A phenylalanine on a β-strand sits at one edge of this site, beside a stretch of hydrophobic helix surface rimmed with charged side chains. The target is Rpo11, a subunit of archaeal DNA-directed RNA polymerase.

Target sequence: MKEDTSFRVISKGKDYIWVEVINYDNTILRPLVEEIANDPMVLESRYNIEHPTLDNPKIYIRVKEGKPQAAIKRAMRKLEKTFEDLENEVKKSLQ

The starting design, a 94-residue minibinder, meets it with two helices: DEEEEEEEEEEEDEEELRKIQAGFKRAEKRLRRIKARLRKKGGDLFSEYQRFLDRIIRFLKGITLFLEVIFRAAAEDEEEEEEERRRRRKKRKD

The two are predicted to dock like this:
């Protein structure tokens, strides 16, 4: 029985947020972090795994202005479009 | 003023993120149905495709959970800001 992925806020402030990822597939984190990093208001968007078997991944997001939610919103809109296109490709390939 | 504008913008961002989250939940549900159909077909020809769908499904679920944590953090910020304003009012009385 596989445990579900979860997230936990480690630390936050006016312009940043640290999030720990529990039981998540590492290879999937990159598209999330990269899309956020592409936002023009994002100063840093990265994740690190110092010891893959001992440590959970940690996502760090910091913005120039405002709060991280605005940058996350814009990134999620782009991911939404990407997955809409991906879903359409999946449907076509199965017809 | 600036503080009010930031609060309104923050609320609009949170509302829009919830709509986006709902969209990801619906997309996950649709992909799970597609995966179920592929499983019925069986065979080695579809096993790589099923693994691909599994990764996408897990990613969509992960985004949903990530956004929920972001929502919770925003709610905590609002509570902290309200408590700070209350402390400032109490401090002025004293």
């Amino acid at each position: 029985m596989k445990e579900d992925t979860s997230f936990r806020v480690i630390s936050k402030g006016k312009d940043y947020i640290w999030v720990e990822v529990i039981n998540y597939d590492n290879t999937i984190l990159r598209p999330l972090v990269e899309e956020i990093a592409n936002d023009p208001m994002v100063l840093e968007s990265r994740y690190n795994i110092e010891h893959p078997t001992l440590d959970n991944p940690k996502i760090y997001i910091r913005v120039k202005e405002g709060k991280p939610q605005a940058a996350i919103k814009r990134a999620m809109r782009k991911l939404e479009k990407t997955f809409e296109d991906l879903e359409n490709e999946v449907k076509k390939s199965l017809q | 003023d600036e503080e009010e504008e930031e609060e309104e913008e923050e609320e609009e961002d949170e509302e829009e993120l919830r709509k986006i989250q709902a969209g990801f939940k619906r997309a996950e549900k649709r992909l799970r149905r597609i995966k179920a159909r592929l499983r019925k077909k069986g065979g080695d020809l579809f096993s790589e495709y099923q693994r691909f769908l599994d990764r996408i499904i897990r990613f969509l679920k992960g985004i949903t959970l990530f956004l929920e944590v972001i929502f919770r953090a925003a709610a905590e910020d609002e509570e902290e800001e309200e408590e700070e304003r209350r402390r400032r009012r109490k401090k002025r009385k004293d």

All structures and binding effects here are computed by a model, and none is measured at the bench. Each candidate makes swaps in the parent, the best binder so far.

Candidate 1, Tyr49→Val/Phe66→Glu, is predicted to impair binding severely. In the parent's second helix, Tyr49 touches target Val90 and Leu94 and hydrogen-bonds to Ser93, while Phe66 sits among target Phe7, Leu32, Ile36 and Ile72. The candidate cannot be placed reliably. Burying a carboxylate in that oily pocket is a likely cause, though losing the tyrosine may contribute.

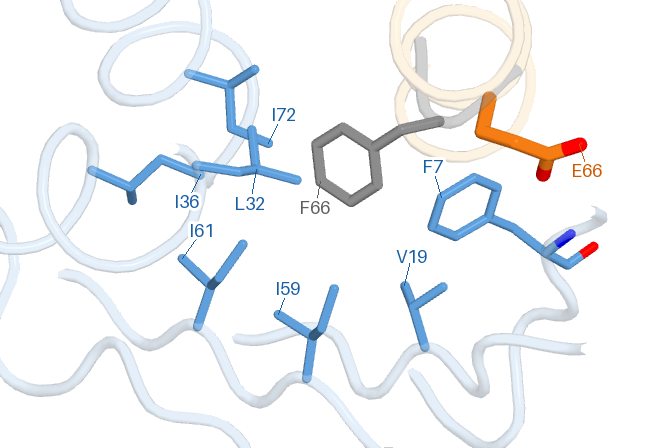
Phe66→Glu is overlaid on the parent's pose near target Phe7, Leu32, Ile36 and Ile72, with the old side chain gray, the new orange and target residues blue. Only one of the repeated predictions is pictured each time, with dashes for its possible hydrogen bonds; the discussion ignores those that don't recur across predictions.

Candidate 2, Phe24→Tyr/Lys61→Leu, is predicted to be tolerated. On the first helix, the new tyrosine stays against target Met76 and Glu80 and hydrogen-bonds to their backbone, but leaves Leu79. Binder position 61 gives up its salt bridge to target Asp4. Gains and losses may cancel, and the parent stays.

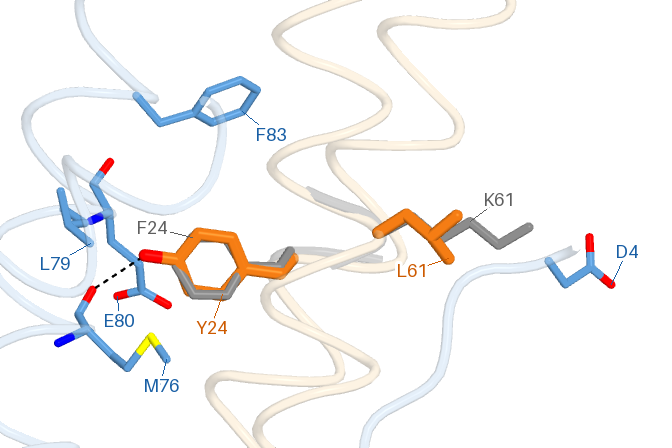
Phe24→Tyr/Lys61→Leu appears with target Asp4, Met76, Leu79 and Glu80.

Leu38→Met/Leu65→Glu, candidate 3, is predicted to be harmless but is not kept. Binder Met38 still touches target Leu94, and binder Glu65 still touches target Phe7. Position 65 is probably exposed enough for a carboxylate to reach water.

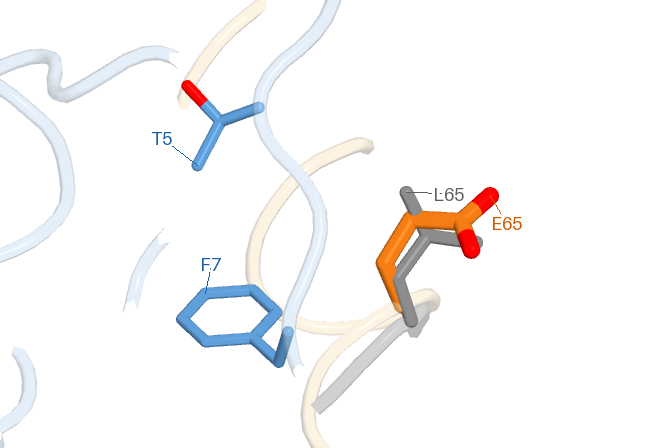
Leu65→Glu is shown beside target Thr5 and Phe7.

In candidate 4, Leu17→Ile/Val69→Arg is predicted to be very damaging. The parent's Leu17 lies against target Ile72, Lys73 and Met76, and its Val69 against target Phe7 and Val9. No dependable pose emerges after the swaps. A long, charged arginine plausibly fits that hydrophobic strand poorly, but the isoleucine's effect cannot be separated out.

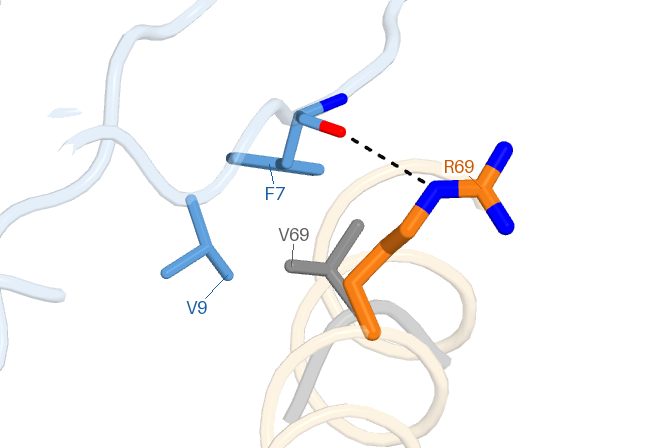
Val69→Arg is drawn with target Phe7 and Val9.

Candidate 5, Glu10→Leu/Glu76→Leu, is predicted to be tolerated. Binder position 10 trades a salt bridge with target Lys67 for contact with Gln69, and position 76 lets go of target Lys12. Binder Glu81 also loses its bridge to Lys67. These peripheral contacts seem dispensable here, and the parent is unchanged.

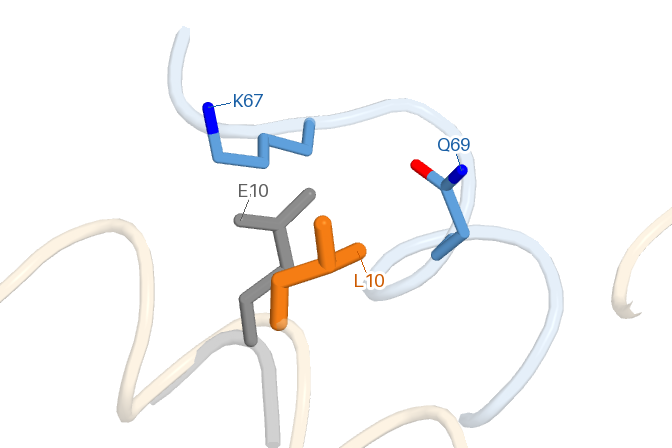
Glu10→Leu appears near target Lys67 and Gln69.

Ile34→Ala/Phe66→Asn, candidate 6, is predicted to be very harmful. Alanine shortens a side chain that touches target Val90, and asparagine puts a small polar group where the ring meets target Phe7 and Leu32. The model finds no convincing placement. Both polar replacements of binder Phe66 suggest that its pocket needs hydrophobic bulk, although neither is tested alone.

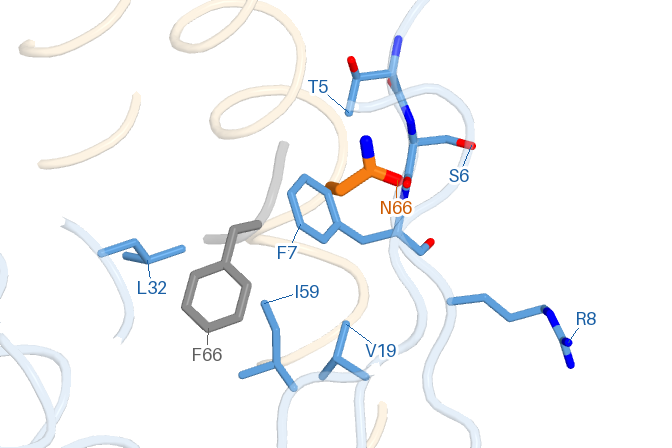
Phe66→Asn is overlaid on the parent's pose among target Phe7, Val19, Leu32 and Ile59.

Candidate 7, Tyr49→Met/Asp54→Thr, is predicted to improve binding and becomes the parent. Binder Met49 keeps target Val90 but drops Leu94 and the Ser93 hydrogen bond. Position 54 has no stable target contact before or after. Elsewhere, binder Ile20, Phe59 and Phe66 gain target Glu80, Leu29 and Ile59, respectively. A flexible methionine may let the helices settle differently, but either swap could be responsible.

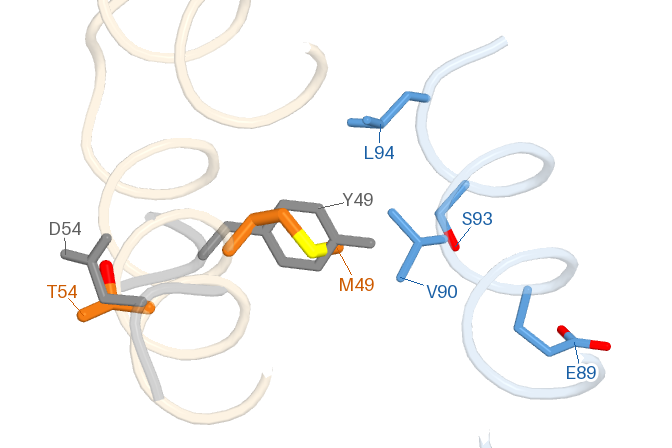
Tyr49→Met/Asp54→Thr is shown with target Val90, Ser93 and Leu94.

For candidate 8, Leu38→Phe/Arg58→Met is predicted to be harmless. The ring extends from target Leu94 to Val90 and Ser93. The methionine keeps a backbone hydrogen bond to target Tyr24, which needs no arginine side chain, and adds contact with Ile28. The extra packing brings no computed advantage, so neither swap is kept.

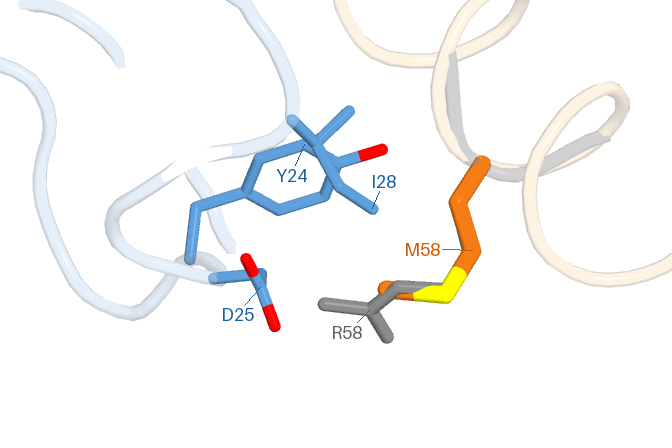
Arg58→Met is drawn beside target Tyr24, Asp25 and Ile28.

Candidate 9, Leu17→Trp/Leu53→Met, is predicted to impair binding. The methionine preserves contact with target Val90, whereas the tryptophan keeps target Gln69 and Lys73 but loses Ile72 and Met76. Binder Ile20 also leaves Met76, suggesting that the bulky indole displaces this part of the first helix.

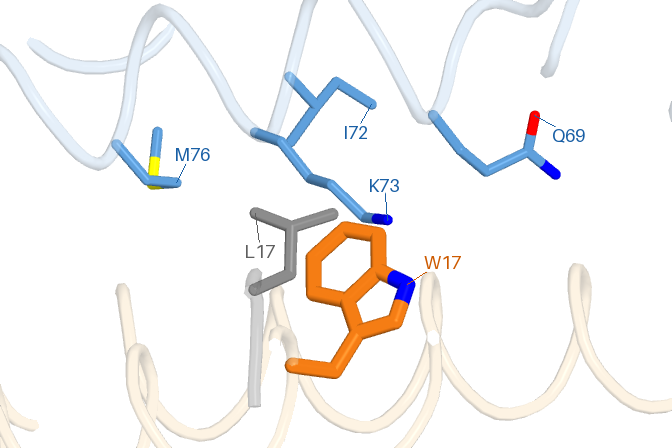
Leu17→Trp appears among target Gln69, Ile72, Lys73 and Met76.

Gly62→Leu/Ala73→Val, candidate 10, is predicted to be advantageous, and both swaps carry forward. Where glycine only grazes the target, leucine reaches its Phe7, Thr27 and Leu29. Valine retains target Lys12 and adds Ile17. Both plausibly fill spare space, and replacing glycine may also steady the second helix. The predicted gain comes even though binder Leu17 loses target Gln69, Ile72 and Met76.

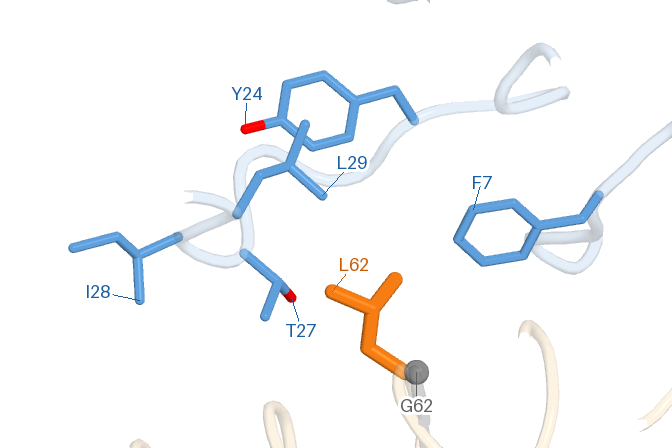
Gly62→Leu is shown with target Phe7, Tyr24, Thr27 and Leu29.

Candidate 11, Leu60→Val/Glu80→Asp, is predicted to be tolerated and leaves the parent in place. The smaller valine still reaches target Phe83, and the aspartate gives up only a glancing contact with target Lys12.

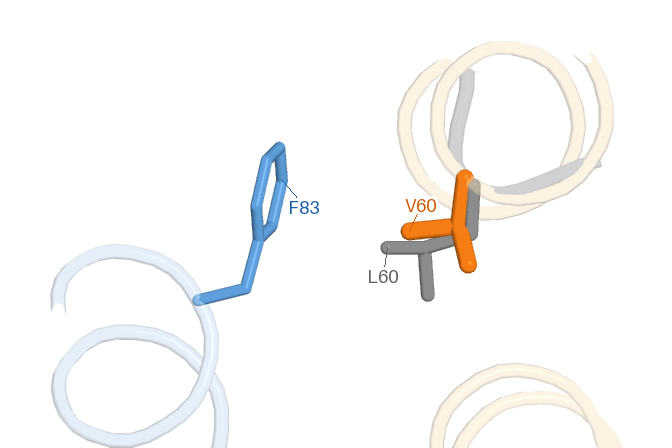
Leu60→Val is drawn beside target Phe83.

In candidate 12, Phe24→Lys/Leu60→Phe is predicted to be highly damaging. The parent's Phe24 rests on target Leu79 and Glu80, and its Leu60 on target Phe83. The candidate has no trustworthy pose to compare. Charge on this largely hydrophobic patch, crowding by the new ring, or both could be the cause.

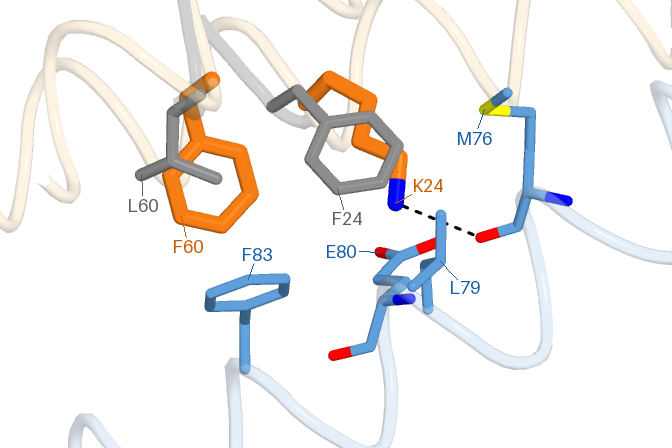
Phe24→Lys/Leu60→Phe appears with target Met76, Leu79, Glu80 and Phe83.

Candidate 13, Phe52→Ile/Glu80→Asp, is predicted to be harmless but is not adopted. The isoleucine loses the ring's contact with target Leu86, and the aspartate again has no lasting partner. Binder Ile56 also covers Leu86, which may make the ring expendable.

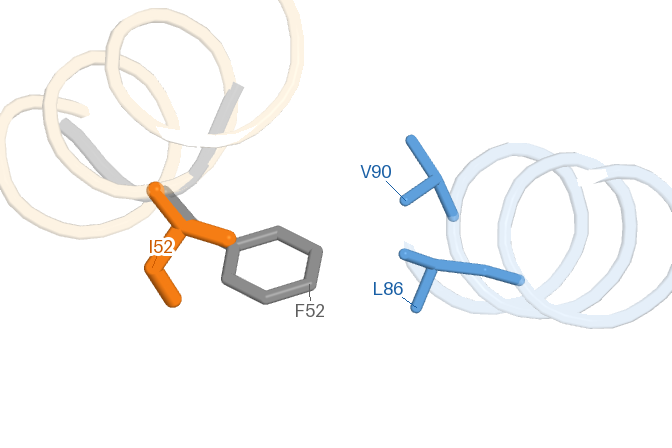
Phe52→Ile is shown near target Leu86 and Val90.

Leu65→His/Glu76→Tyr, candidate 14, is predicted to impair binding sharply. The histidine keeps target Phe7 and exchanges Thr5 for Asp4, while the tyrosine touches target Lys12 without the former salt bridge. Binder Phe59 and Leu62 lose target Thr27, and binder Arg58 loses its hydrogen bond to the backbone of target Asp25. Loosening at that loop may matter, but an earlier parent tolerates other swaps at both positions, so the contacts do not fully explain the drop.

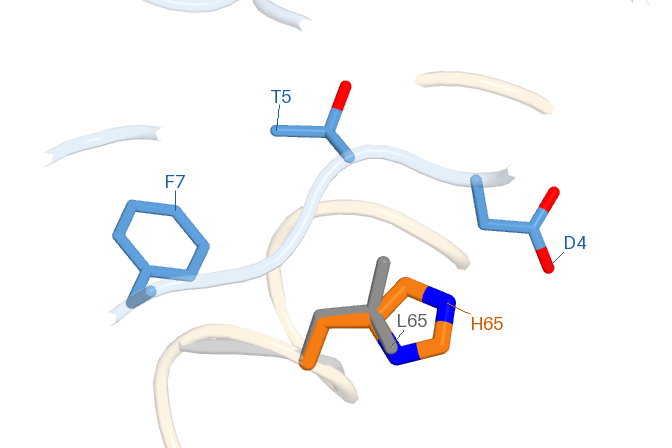
Leu65→His is drawn with target Asp4, Thr5 and Phe7.

Candidate 15, Asp13→Tyr/Leu60→Lys, is predicted to be very harmful. The tyrosine forfeits a salt bridge to target Lys73 and finds no replacement. The lysine still lies against target Phe83, but brings charge to a spot that accepts leucine or valine. Either change could account for the loss.

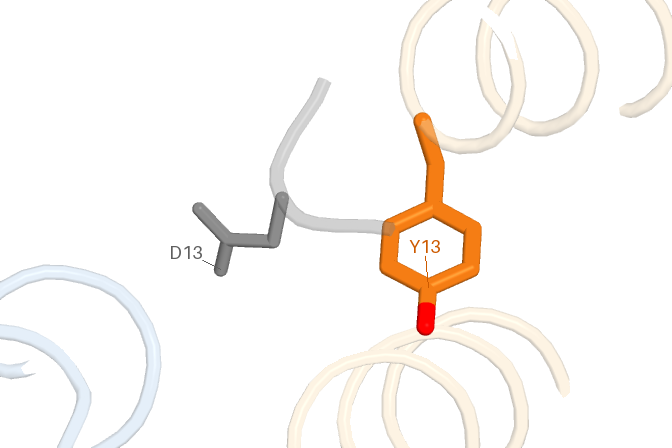
Asp13→Tyr is shown with the parent overlaid on the new pose and no target residue close enough to draw.

Candidate 16, Glu16→Phe/Ile34→Ala, is predicted to be strongly damaging. The phenylalanine touches target Lys73 and Arg77 but cannot form the glutamate's salt bridges with them. The alanine loses target Lys91 and only brushes Val90 and Leu94. Lost charge pairing and thinner packing are both plausible causes.

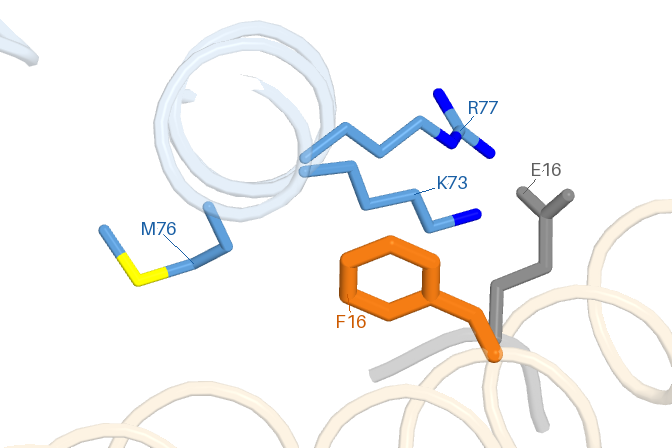
Glu16→Phe appears beside target Lys73, Met76 and Arg77.

The best design is candidate 10, which carries Tyr49→Met/Asp54→Thr/Gly62→Leu/Ala73→Val and is predicted to bind far better than the start.

Its sequence: DEEEEEEEEEEEDEEELRKIQAGFKRAEKRLRRIKARLRKKGGDLFSEMQRFLTRIIRFLKLITLFLEVIFRVAAEDEEEEEEERRRRRKKRKD

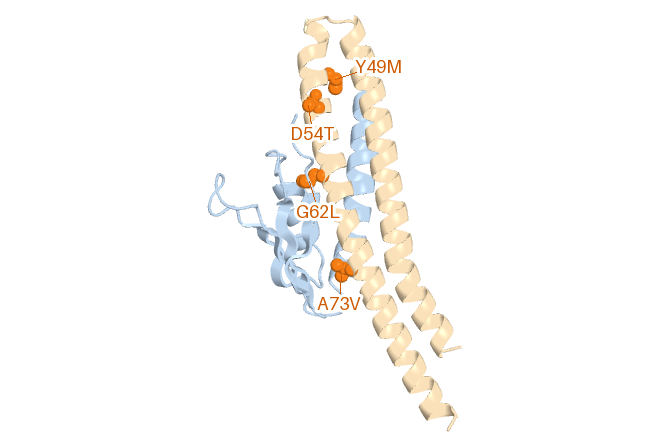
The final complex shows the target in pale blue and the binder in pale orange, with side chains that differ from the start as orange spheres.

The predictions favor a hydrophobic face on the binder's second helix. Phe66 fills the pocket of target Phe7, Leu32, Ile36 and Ile72, and binder Phe59 spans target Pro31 and Phe83. Aliphatic side chains suit binder positions 62, 69 and 73, along the target's strands and nearby loop, and leucine or valine suits 60. Methionine at 49, against target Val90, is favored together with threonine at 54. On the first helix, the predictions favor an aromatic ring at 24, leucine at 17, isoleucine at 34, and acids at 13 and 16 facing the basic patch of target Lys73 and Arg77. Binder positions 10, 38, 52, 58, 61 and 80 appear more forgiving.

Because the swaps come in pairs, the cautions are inferences. The predictions argue against polar residues at binder position 66, positive charge at 24, 60 or 69, and bulky rings at 17 or 60. They also disfavor aromatics replacing the acids at 13 and 16, alanine at 34, and histidine at 65 combined with tyrosine at 76.